This nanobody was modelled against a PRD domain-containing protein from the Bacillus cereus group, sitting on a mostly helical surface and gripping it with CDR2 and CDR3. All structures and binding effects described here were computed, and none was measured.

The target sequence: MIQEKLVVLRDSNTIDESVYGYAQATISLLKNNNIIKEDDEADGFITHLAMATERQRKGEAVDPMDSLVAEQIELDPNAKQAKQQWAEIAELSPISFHENELNFLYLHIITLLSNR

The starting nanobody: EVQLVESGGGLVEAGGSLRLSCVASGLTSPSDVRAWFRQVPGQEREFVSHIIWRVNITYYADSVKGRFTISRDNAKNAMYLQMNELKPDDTAVYYCAAARDIAYSLGSEEAYDFWGQGTQVTVSS

The predicted pose of the binder on its target:
Amino acid sequence: MIQEKLVVLRDSNTIDESVYGYAQATISLLKNNNIIKEDDEADGFITHLAMATERQRKGEAVDPMDSLVAEQIELDPNAKQAKQQWAEIAELSPISFHENELNFLYLHIITLLSNR
Amino acid sequence: EVQLVESGGGLVEAGGSLRLSCVASGLTSPSDVRAWFRQVPGQEREFVSHIIWRVNITYYADSVKGRFTISRDNAKNAMYLQMNELKPDDTAVYYCAAARDIAYSLGSEEAYDFWGQGTQVTVSS
């Protein structure tokens, strides 16, 4: 699923080799930190991360998240851990992320941290 | 195969209330987002509300904020839309929609991969 998707994205030139490698390193980091047990648990997040990284390389911006949604993210019990996890993931990145991306990335990580 | 089934539509007088239901099957993503849209014939679908399923984070269009409440029953895999203080302008076919992943523009119909058949809501004056 996610591994096949990443290969398709790279082979179609939707993402380049460095973004592909970043996505793979992030999967490994999430497993090492016990955030996920299997790669496919992070399918949505890793897909989002790969596309967001490519967007930064192209200089493409997204609109900021709605402030009412962002406020709910800040209040989520997993918000602090998600930001801490993001700091580790961002260290692996080949490029810096525009601030408008951050709440979407936090939201994805919060969904990974949440109980079923 | 993802399936969404709406129910609960009907005829109601202005100022009244109605509760819509949407039962989902086959949607197993931890990042799933579910939404209500509505459509008046001859117009584009209009965003009503969405819920980020796993974390219960909700958002509403300005036109329904304070009158409509989206909620979930995780055990039944059911989404609800409680519609209070209904106005004739709320008359539309209401659609349940779902996406496997959190997208940037969750107010846009293009963000949603799966759609129900719709349920008619008619608000009489």
């Amino acid at each position: 699923m996610i591994q096949e998707k990443l290969v398709v994205l790279r082979d179609s030139n939707t993402i380049d080799e460095s973004v592909y490698g970043y996505a793979q390193a992030t999967i490994s980091l999430l497993k090492n930190n016990n955030i996920i047990k299997e790669d496919d648990e992070a399918d949505g997040f890793i897909t989002h991360l790969a596309m967001a990284t490519e967007r930064q390389r192209k200089g493409e911006a997204v609109d900021p998240m709605d402030s009412l949604v962002a406020e709910q993210i800040e209040l989520d019990p997993n918000a602090k851990q998600a930001k801490q996890q993001w700091a580790e993931i961002a260290e692996l990145s080949p490029i810096s992320f525009h601030e408008n991306e951050l709440n979407f990335l936090y939201l994805h990580i919060i969904t990974l941290l949440s109980n079923r | 195969e993802v399936q969404l089934v709406e129910s609960g539509g009907g005829l109601v007088e202005a100022g009244g209330s109605l509760r819509l239901s949407c039962v989902a099957s086959g949607l197993t993503s931890p990042s799933d987002v579910r939404a209500w849209f509505r459509q008046v014939p001859g117009q584009e679908r209009e965003f009503v509300s969405h819920i980020i399923w796993r974390v219960n984070i909700t958002y509403y269009a300005d036109s329904v904020k304070g009158r409509f409440t989206i909620s979930r029953d995780n055990a039944k895999n059911a989404m609800y839309l409680q519609m209070n203080e209904l106005k004739p302008d709320d008359t539309a076919v209401y659609y349940c929609a779902a996406a496997r992943d959190i997208a940037y523009s969750l107010g846009s119909e293009e963000a949603y991969d799966f759609w129900g058949q719709g349920t008619q809501v008619t608000v009489s004056s």

Residues are numbered sequentially along each chain, without an antibody numbering scheme. In CDR2, Ile52, Arg54 and Val55 lay along the target helix carrying Leu107, Ile110, Thr111 and Ser114, while Ile57, Thr58 and Tyr59 met the target stretch from Asp66 to Ile73. In CDR3, Asp101 touched target Gly44, Ile102 rested on target Leu107 and His108, and Tyr104 reached a polar site around target His48. Each design was made from, and compared with, the best one so far, called the parent.

## Design 1: R54Y+I102L

The pair R54Y+I102L was predicted to be very harmful. In the parent, binder Arg54 lay against target Ser114, and binder Ile102 against target Leu107 and His108. The variant could not be placed reliably on the target, so its contacts are unknown and neither edit can be singled out.

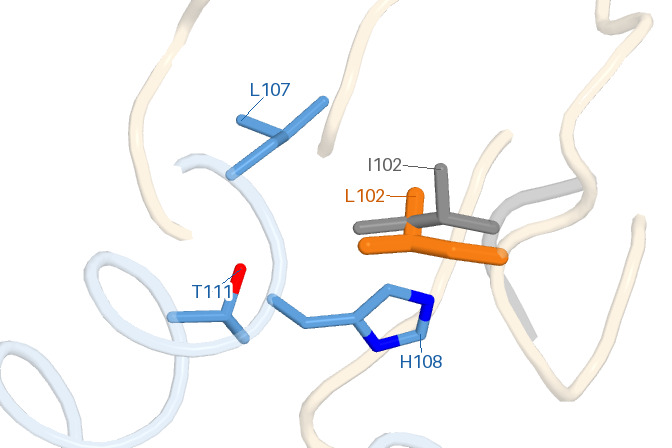
The I102L edit beside target Leu107, His108 and Thr111, with the old side chain in gray, the new one in orange and target residues in blue. Throughout, dashed lines are the polar contacts of just the one model drawn; the discussion ignores those that don't recur across predictions.

## Design 2: G107S

With G107S, the modelled interaction got stronger, and this design became the parent. Neither glycine nor serine at this CDR3 position kept steady contact with the target, so the contacts do not explain the gain. Serine allows fewer backbone shapes and may have steadied the loop.

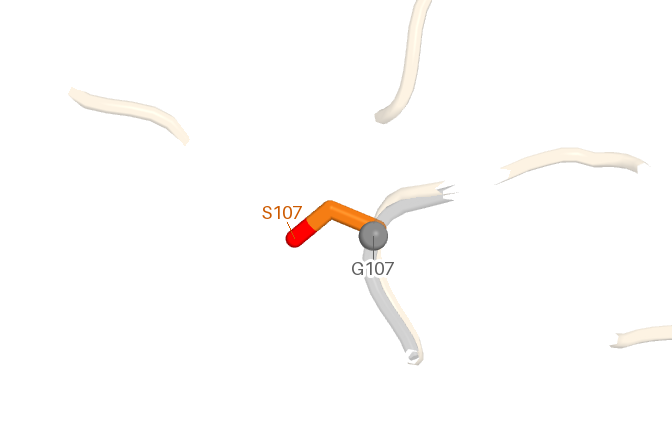
The G107S edit, with no target residue close enough to be drawn.

## Design 3: I57T+T58N

I57T+T58N made the modelled interaction far weaker and left no trustworthy pose. Binder Ile57 had covered target Gln72 and Ile73, while binder Thr58 made a backbone hydrogen bond to Gln72. Since asparagine could in principle keep a backbone bond, the loss of nonpolar surface at 57 is a plausible cause, though the edits were not separated.

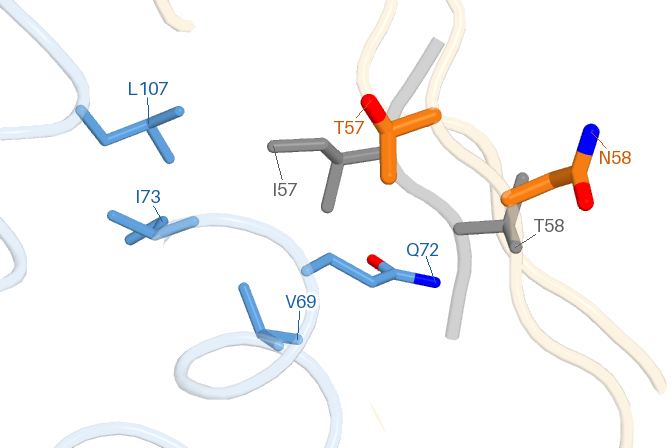
The I57T and T58N edits near target Val69, Gln72, Ile73 and Leu107.

## Design 4: Y104W

Y104W was predicted to do great harm, and the model could no longer settle on a binding position. The binder's tyrosine had hydrogen-bonded to target His48, Arg55 and Glu101, with target Val62 and Phe104 also against it. Tryptophan is bulkier and has no hydroxyl, so it probably matched neither the shape nor the polar partners of this site.

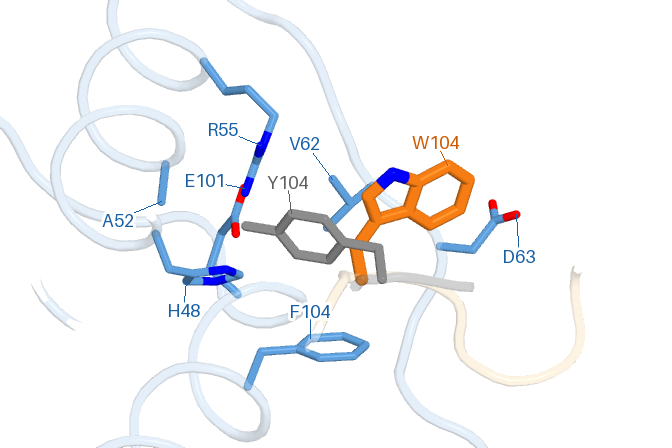
The Y104W edit among target His48, Arg55, Val62, Glu101 and Phe104.

## Design 5: N56F

N56F was predicted to be harmless but no help, so the parent stayed. Asparagine and phenylalanine at this CDR2 position both merely grazed target Gln72, suggesting that the ring found little surface to bury.

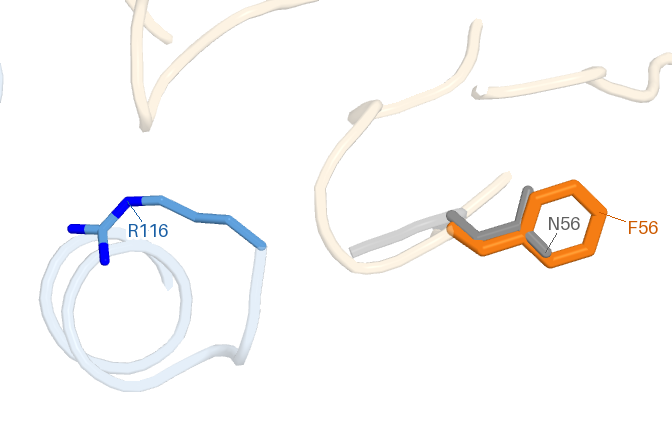
The N56F edit near target Arg116.

## Design 6: I102Q

After I102Q, the modelled interaction was much weaker, with no dependable pose. Binder Ile102 had pressed a branched hydrocarbon against target Leu107 and His108. A glutamine amide is costly to bury without hydrogen-bond partners, which may explain why it suited this spot so poorly.

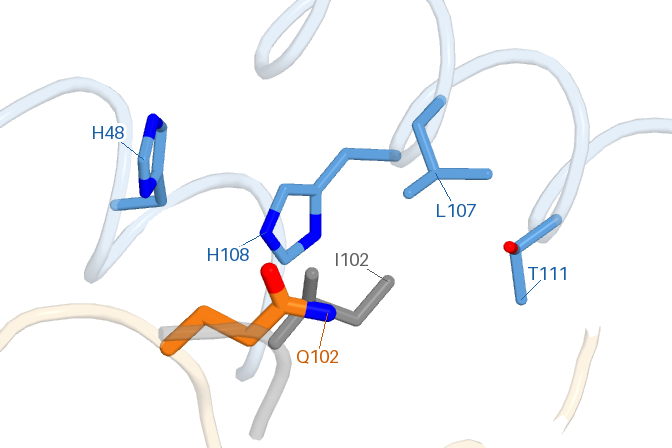
The I102Q edit near target His48, Leu107, His108 and Thr111.

## Design 7: I52P

I52P was also predicted to be severely harmful. Binder Ile52 had leaned on target Leu107, and the proline variant had no well-defined placement. Proline shortens the side chain, removes a backbone hydrogen-bond donor and constrains the chain, so it may have disturbed CDR2 as well as that contact.

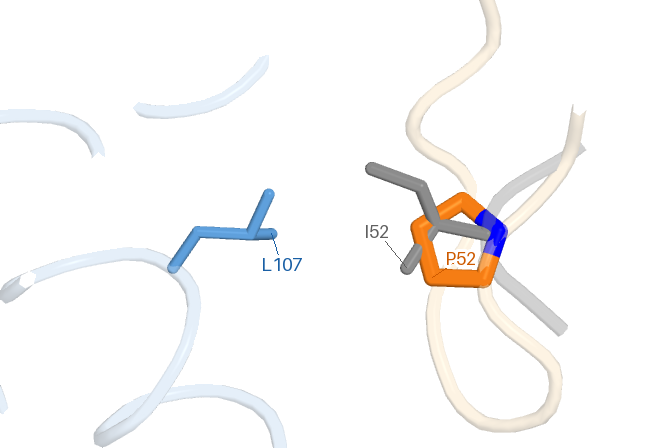
The I52P edit beside target Leu107.

## Design 8: Y59L

Y59L strengthened the modelled interaction and was carried forward alongside G107S. The binder's tyrosine had touched target Asp66 and Val69 and hydrogen-bonded to Asp66. Leucine gave up the bond, kept both neighbors and added target Leu68. Nonpolar contact with Leu68 and Val69 was apparently worth more than a polar bond that water could probably replace.

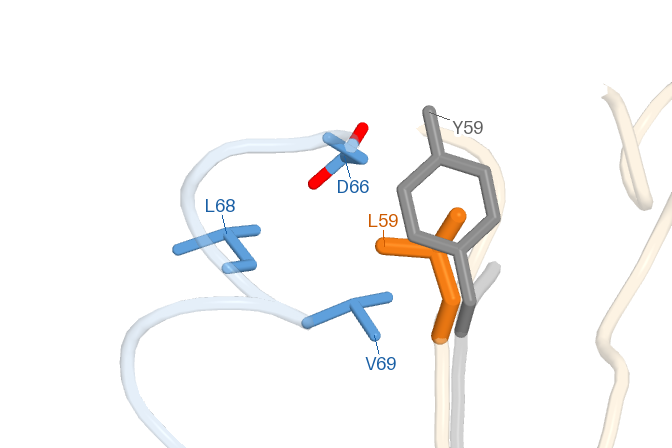
The Y59L edit beside target Asp66, Leu68 and Val69.

## Design 9: R54D+I57W

The modelled interaction got far weaker with R54D+I57W. Binder Arg54 had met target Ser114, and binder Ile57 had nestled against target Val69, Gln72 and Ile73. No reliable complex emerged, leaving open whether the reversed charge, the bulky ring or both were responsible.

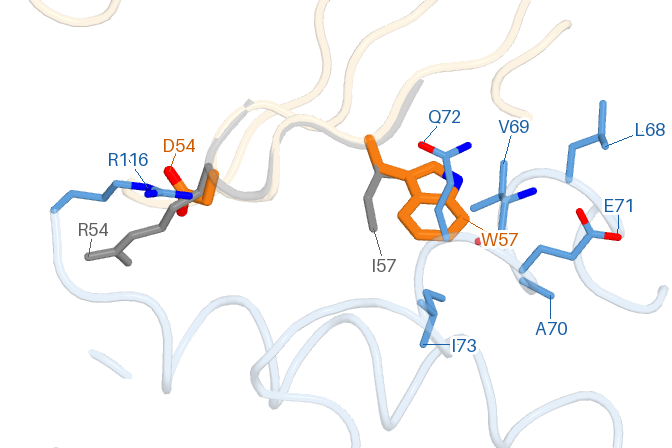
The I57W and R54D edits, with the variant laid onto the parent's pose, near target Leu68 through Ile73 and Arg116.

## Design 10: R54P

R54P was predicted to be harmful. Where the binder's arginine had rested on target Ser114, proline only brushed target Thr111, Ser114 and Asn115. Its short ring probably could not stand in for a long side chain at this end of the helix.

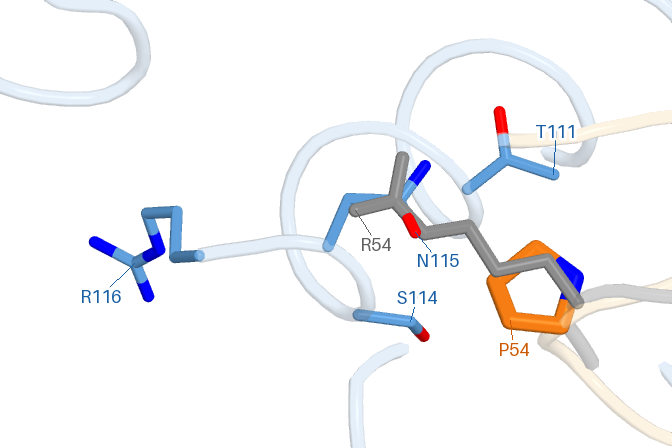
The R54P edit near target Thr111, Ser114, Asn115 and Arg116.

## Design 11: I57M+Y104F

Together, I57M+Y104F weakened the modelled interaction. Binder Met57 kept target Gln72 and Ile73, lost Val69 and reached Asp76 and Leu107. Binder Phe104 stayed against target His48, Arg55, Val62 and Phe104, but the hydrogen bonds to His48, Arg55 and Glu101 were gone. The missing hydroxyl is a likely contributor, although the methionine may share the blame.

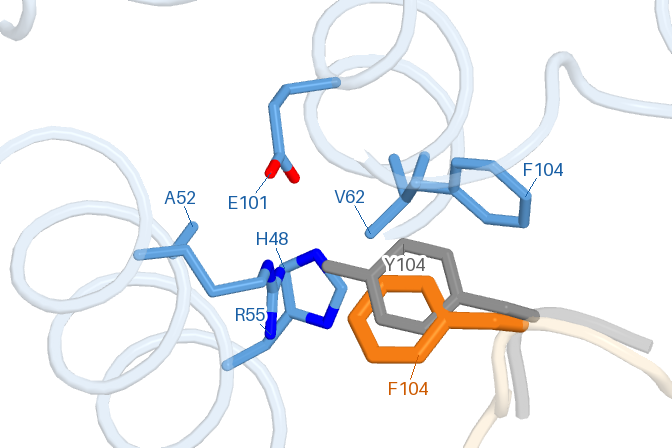
The Y104F edit among target His48, Arg55, Val62, Glu101 and Phe104.

## Design 12: R54E

The prediction for R54E was a weaker interaction. The binder's glutamate kept target Ser114 and added Asn115, which binder Pro30 now touched as well. These extra contacts do not explain the loss. Charge may matter, since the target is acidic overall, but neutral proline had also fallen short.

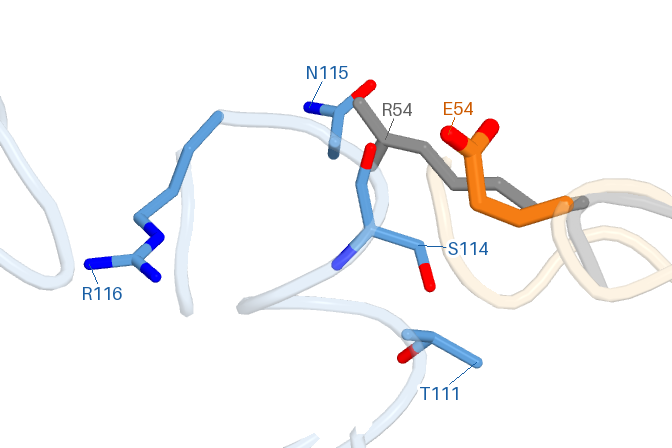
The R54E edit near target Thr111, Ser114, Asn115 and Arg116.

## Design 13: V55I

V55I was predicted to be harmful, despite adding just one carbon. Valine and isoleucine at this binder position both sat on target Ile110 and Thr111. The contacts therefore offer no explanation, though a snug site with little spare room would fit the result.

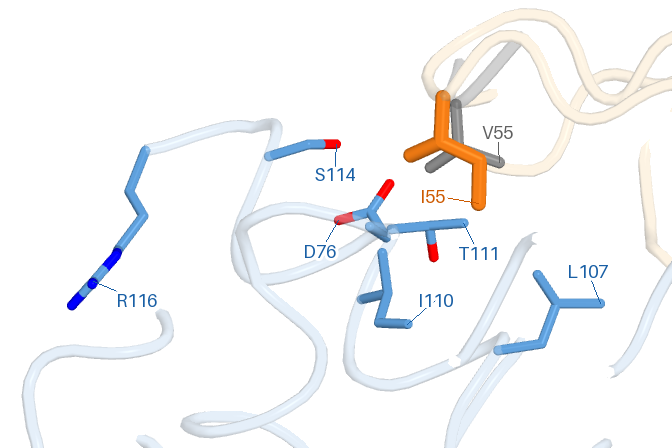
The V55I edit near target Asp76, Leu107, Ile110, Thr111 and Ser114.

## Design 14: I102V+Y104R

With I102V+Y104R, the modelled interaction weakened sharply. Binder Val102 kept target Leu107 but lost His108. Binder Arg104 still touched target Val62 and Phe104, and formed a salt bridge with Glu101 and a hydrogen bond to the Asp63 backbone. However, it lost target His48 and brought its positive charge close to target Arg55. That repulsion and the smaller residue at 102 may both have outweighed the new bonds.

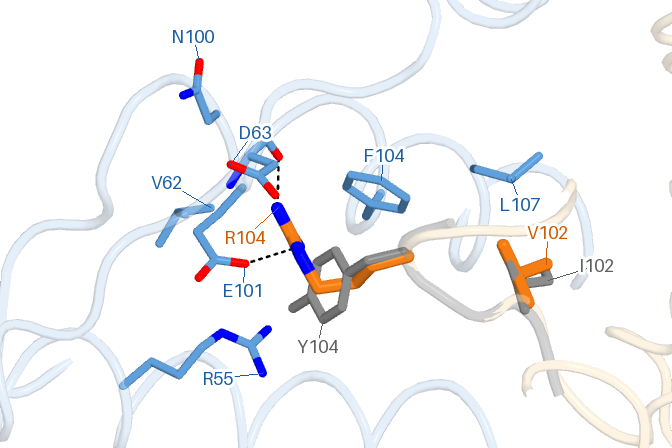
The Y104R and I102V edits near target Arg55, Val62, Asp63, Glu101, Phe104 and Leu107.

## Design 15: R54G

R54G left the modelled interaction weaker. Without a side chain, this binder position scarcely reached target Ser114, and a new contact between binder Pro30 and target Asn115 did not compensate. Proline, glutamate and glycine had now each done worse than arginine, suggesting that its reach and positive charge both count.

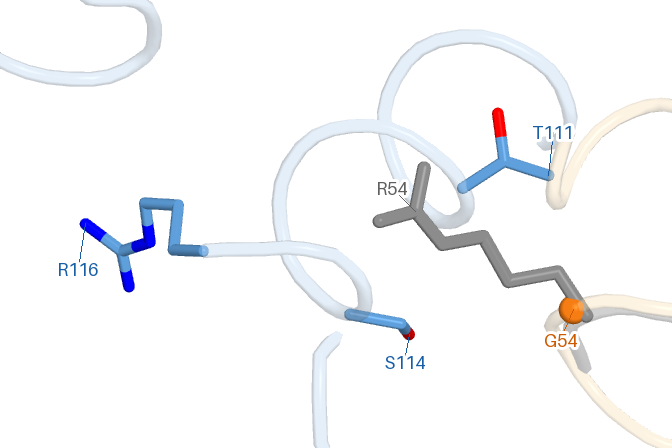
The R54G edit near target Thr111, Ser114 and Arg116.

## Design 16: V55M

V55M was predicted to be highly harmful. The binder's methionine kept target Ile110, but left Thr111 and extended to Asp76 and Leu107. Nearby, binder Ile57 lost its hold on target Ile73. As with isoleucine, the larger side chain seemed to fit poorly, and here it may have displaced its neighbor.

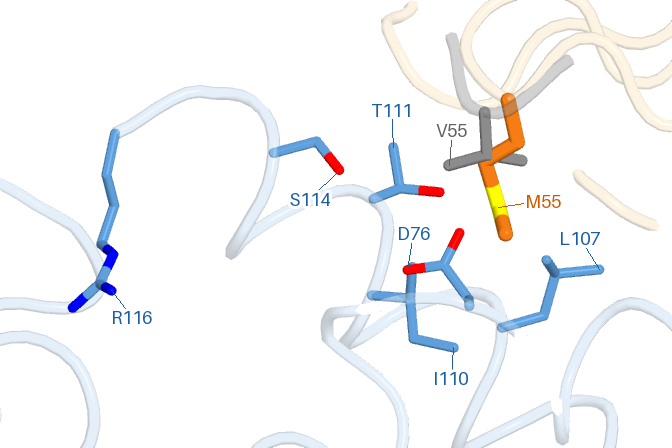
The V55M edit near target Asp76, Leu107, Ile110, Thr111 and Ser114.

## Design 17: V55A+Y104T

Combining V55A+Y104T gave a weaker modelled interaction. Binder Ala55 lost valine's seat on target Ile110 and Thr111 and only skimmed Asp76, Ile110 and Ser114. Binder Thr104 retained only target Phe104, its hydroxyl presumably too close to the backbone to reach tyrosine's partners. Both edits shed contacts, so the cost cannot be assigned to either.

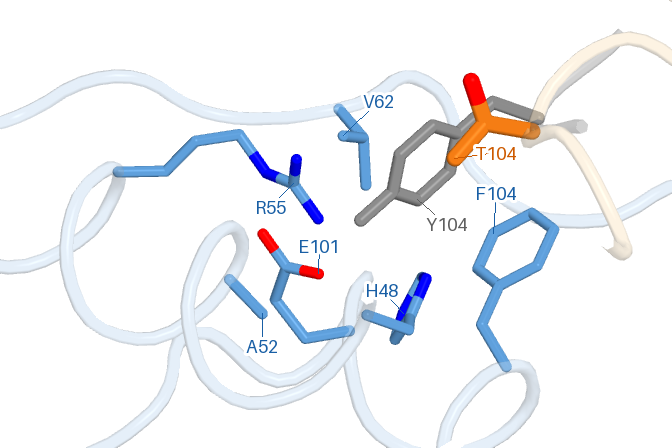
The Y104T edit among target His48, Arg55, Val62, Glu101 and Phe104.

## Design 18: S31D+D101H

S31D+D101H was predicted to be helpful, and both edits were kept. In CDR1, Ser31 had only grazed target His108 and Thr111, whereas Asp31 settled against Thr111. In CDR3, Asp101 by then hardly reached target Gly44, while His101 lay on both Asp43 and Gly44. Closer contact and the removal of a negative charge near target Asp43 may have helped, but neither edit was tried alone.

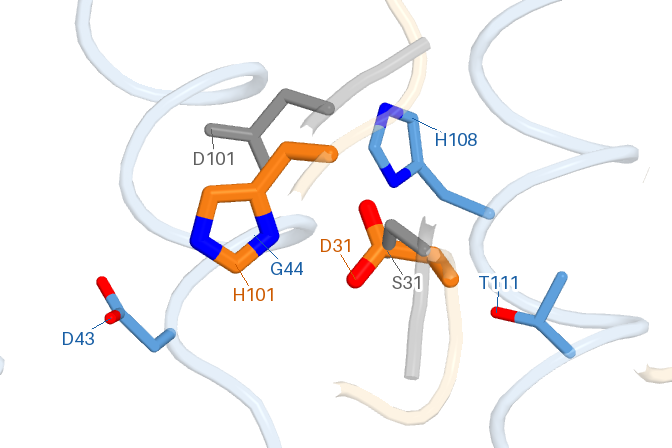
The S31D and D101H edits near target Asp43, Gly44, His108 and Thr111.

## What the target favors

The best design combined S31D+Y59L+D101H+G107S. Its modelled interaction was far stronger than that of the start, and its interface was predicted with confidence.

The final sequence: EVQLVESGGGLVEAGGSLRLSCVASGLTSPDDVRAWFRQVPGQEREFVSHIIWRVNITLYADSVKGRFTISRDNAKNAMYLQMNELKPDDTAVYYCAAARHIAYSLSSEEAYDFWGQGTQVTVSS

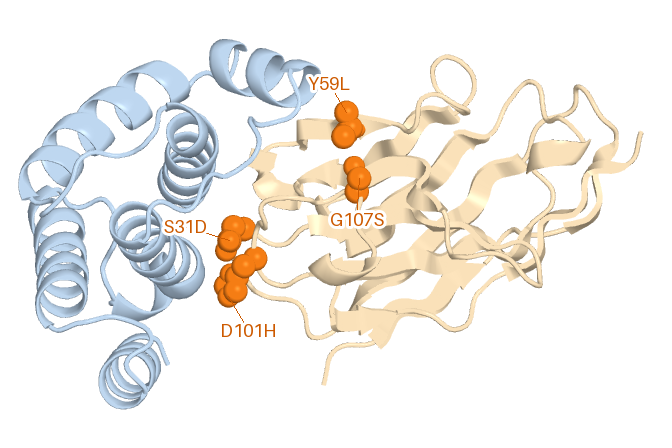
The final complex, with the target in pale blue, the binder in pale orange and side chains that differ from the start as orange spheres.

The predictions favor tyrosine at binder position 104, with a ring to lie against target Val62 and Phe104 and a hydroxyl for the site formed by His48, Arg55 and Glu101. Around it, they favor closely fitted aliphatic side chains: binder Ile52 and Ile102 on target Leu107, Val55 on target Ile110 and Thr111, Ile57 on target Val69, Gln72 and Ile73, and Leu59 on target Leu68 and Val69.

At the edges, they favor binder Arg54, which in the final model also hydrogen-bonded to target Asn115, and the backbone bond from binder Thr58 to target Gln72 persisted. Binder Asp31 and His101 were favored as a pair, and Ser107 without any steady target contact.

They argue against extra bulk at binder positions 55 and 104, a polar amide at 102, proline at 52, and short or acidic residues at 54. With less certainty, since it came from a paired edit, they also disfavor a positive charge beside target Arg55.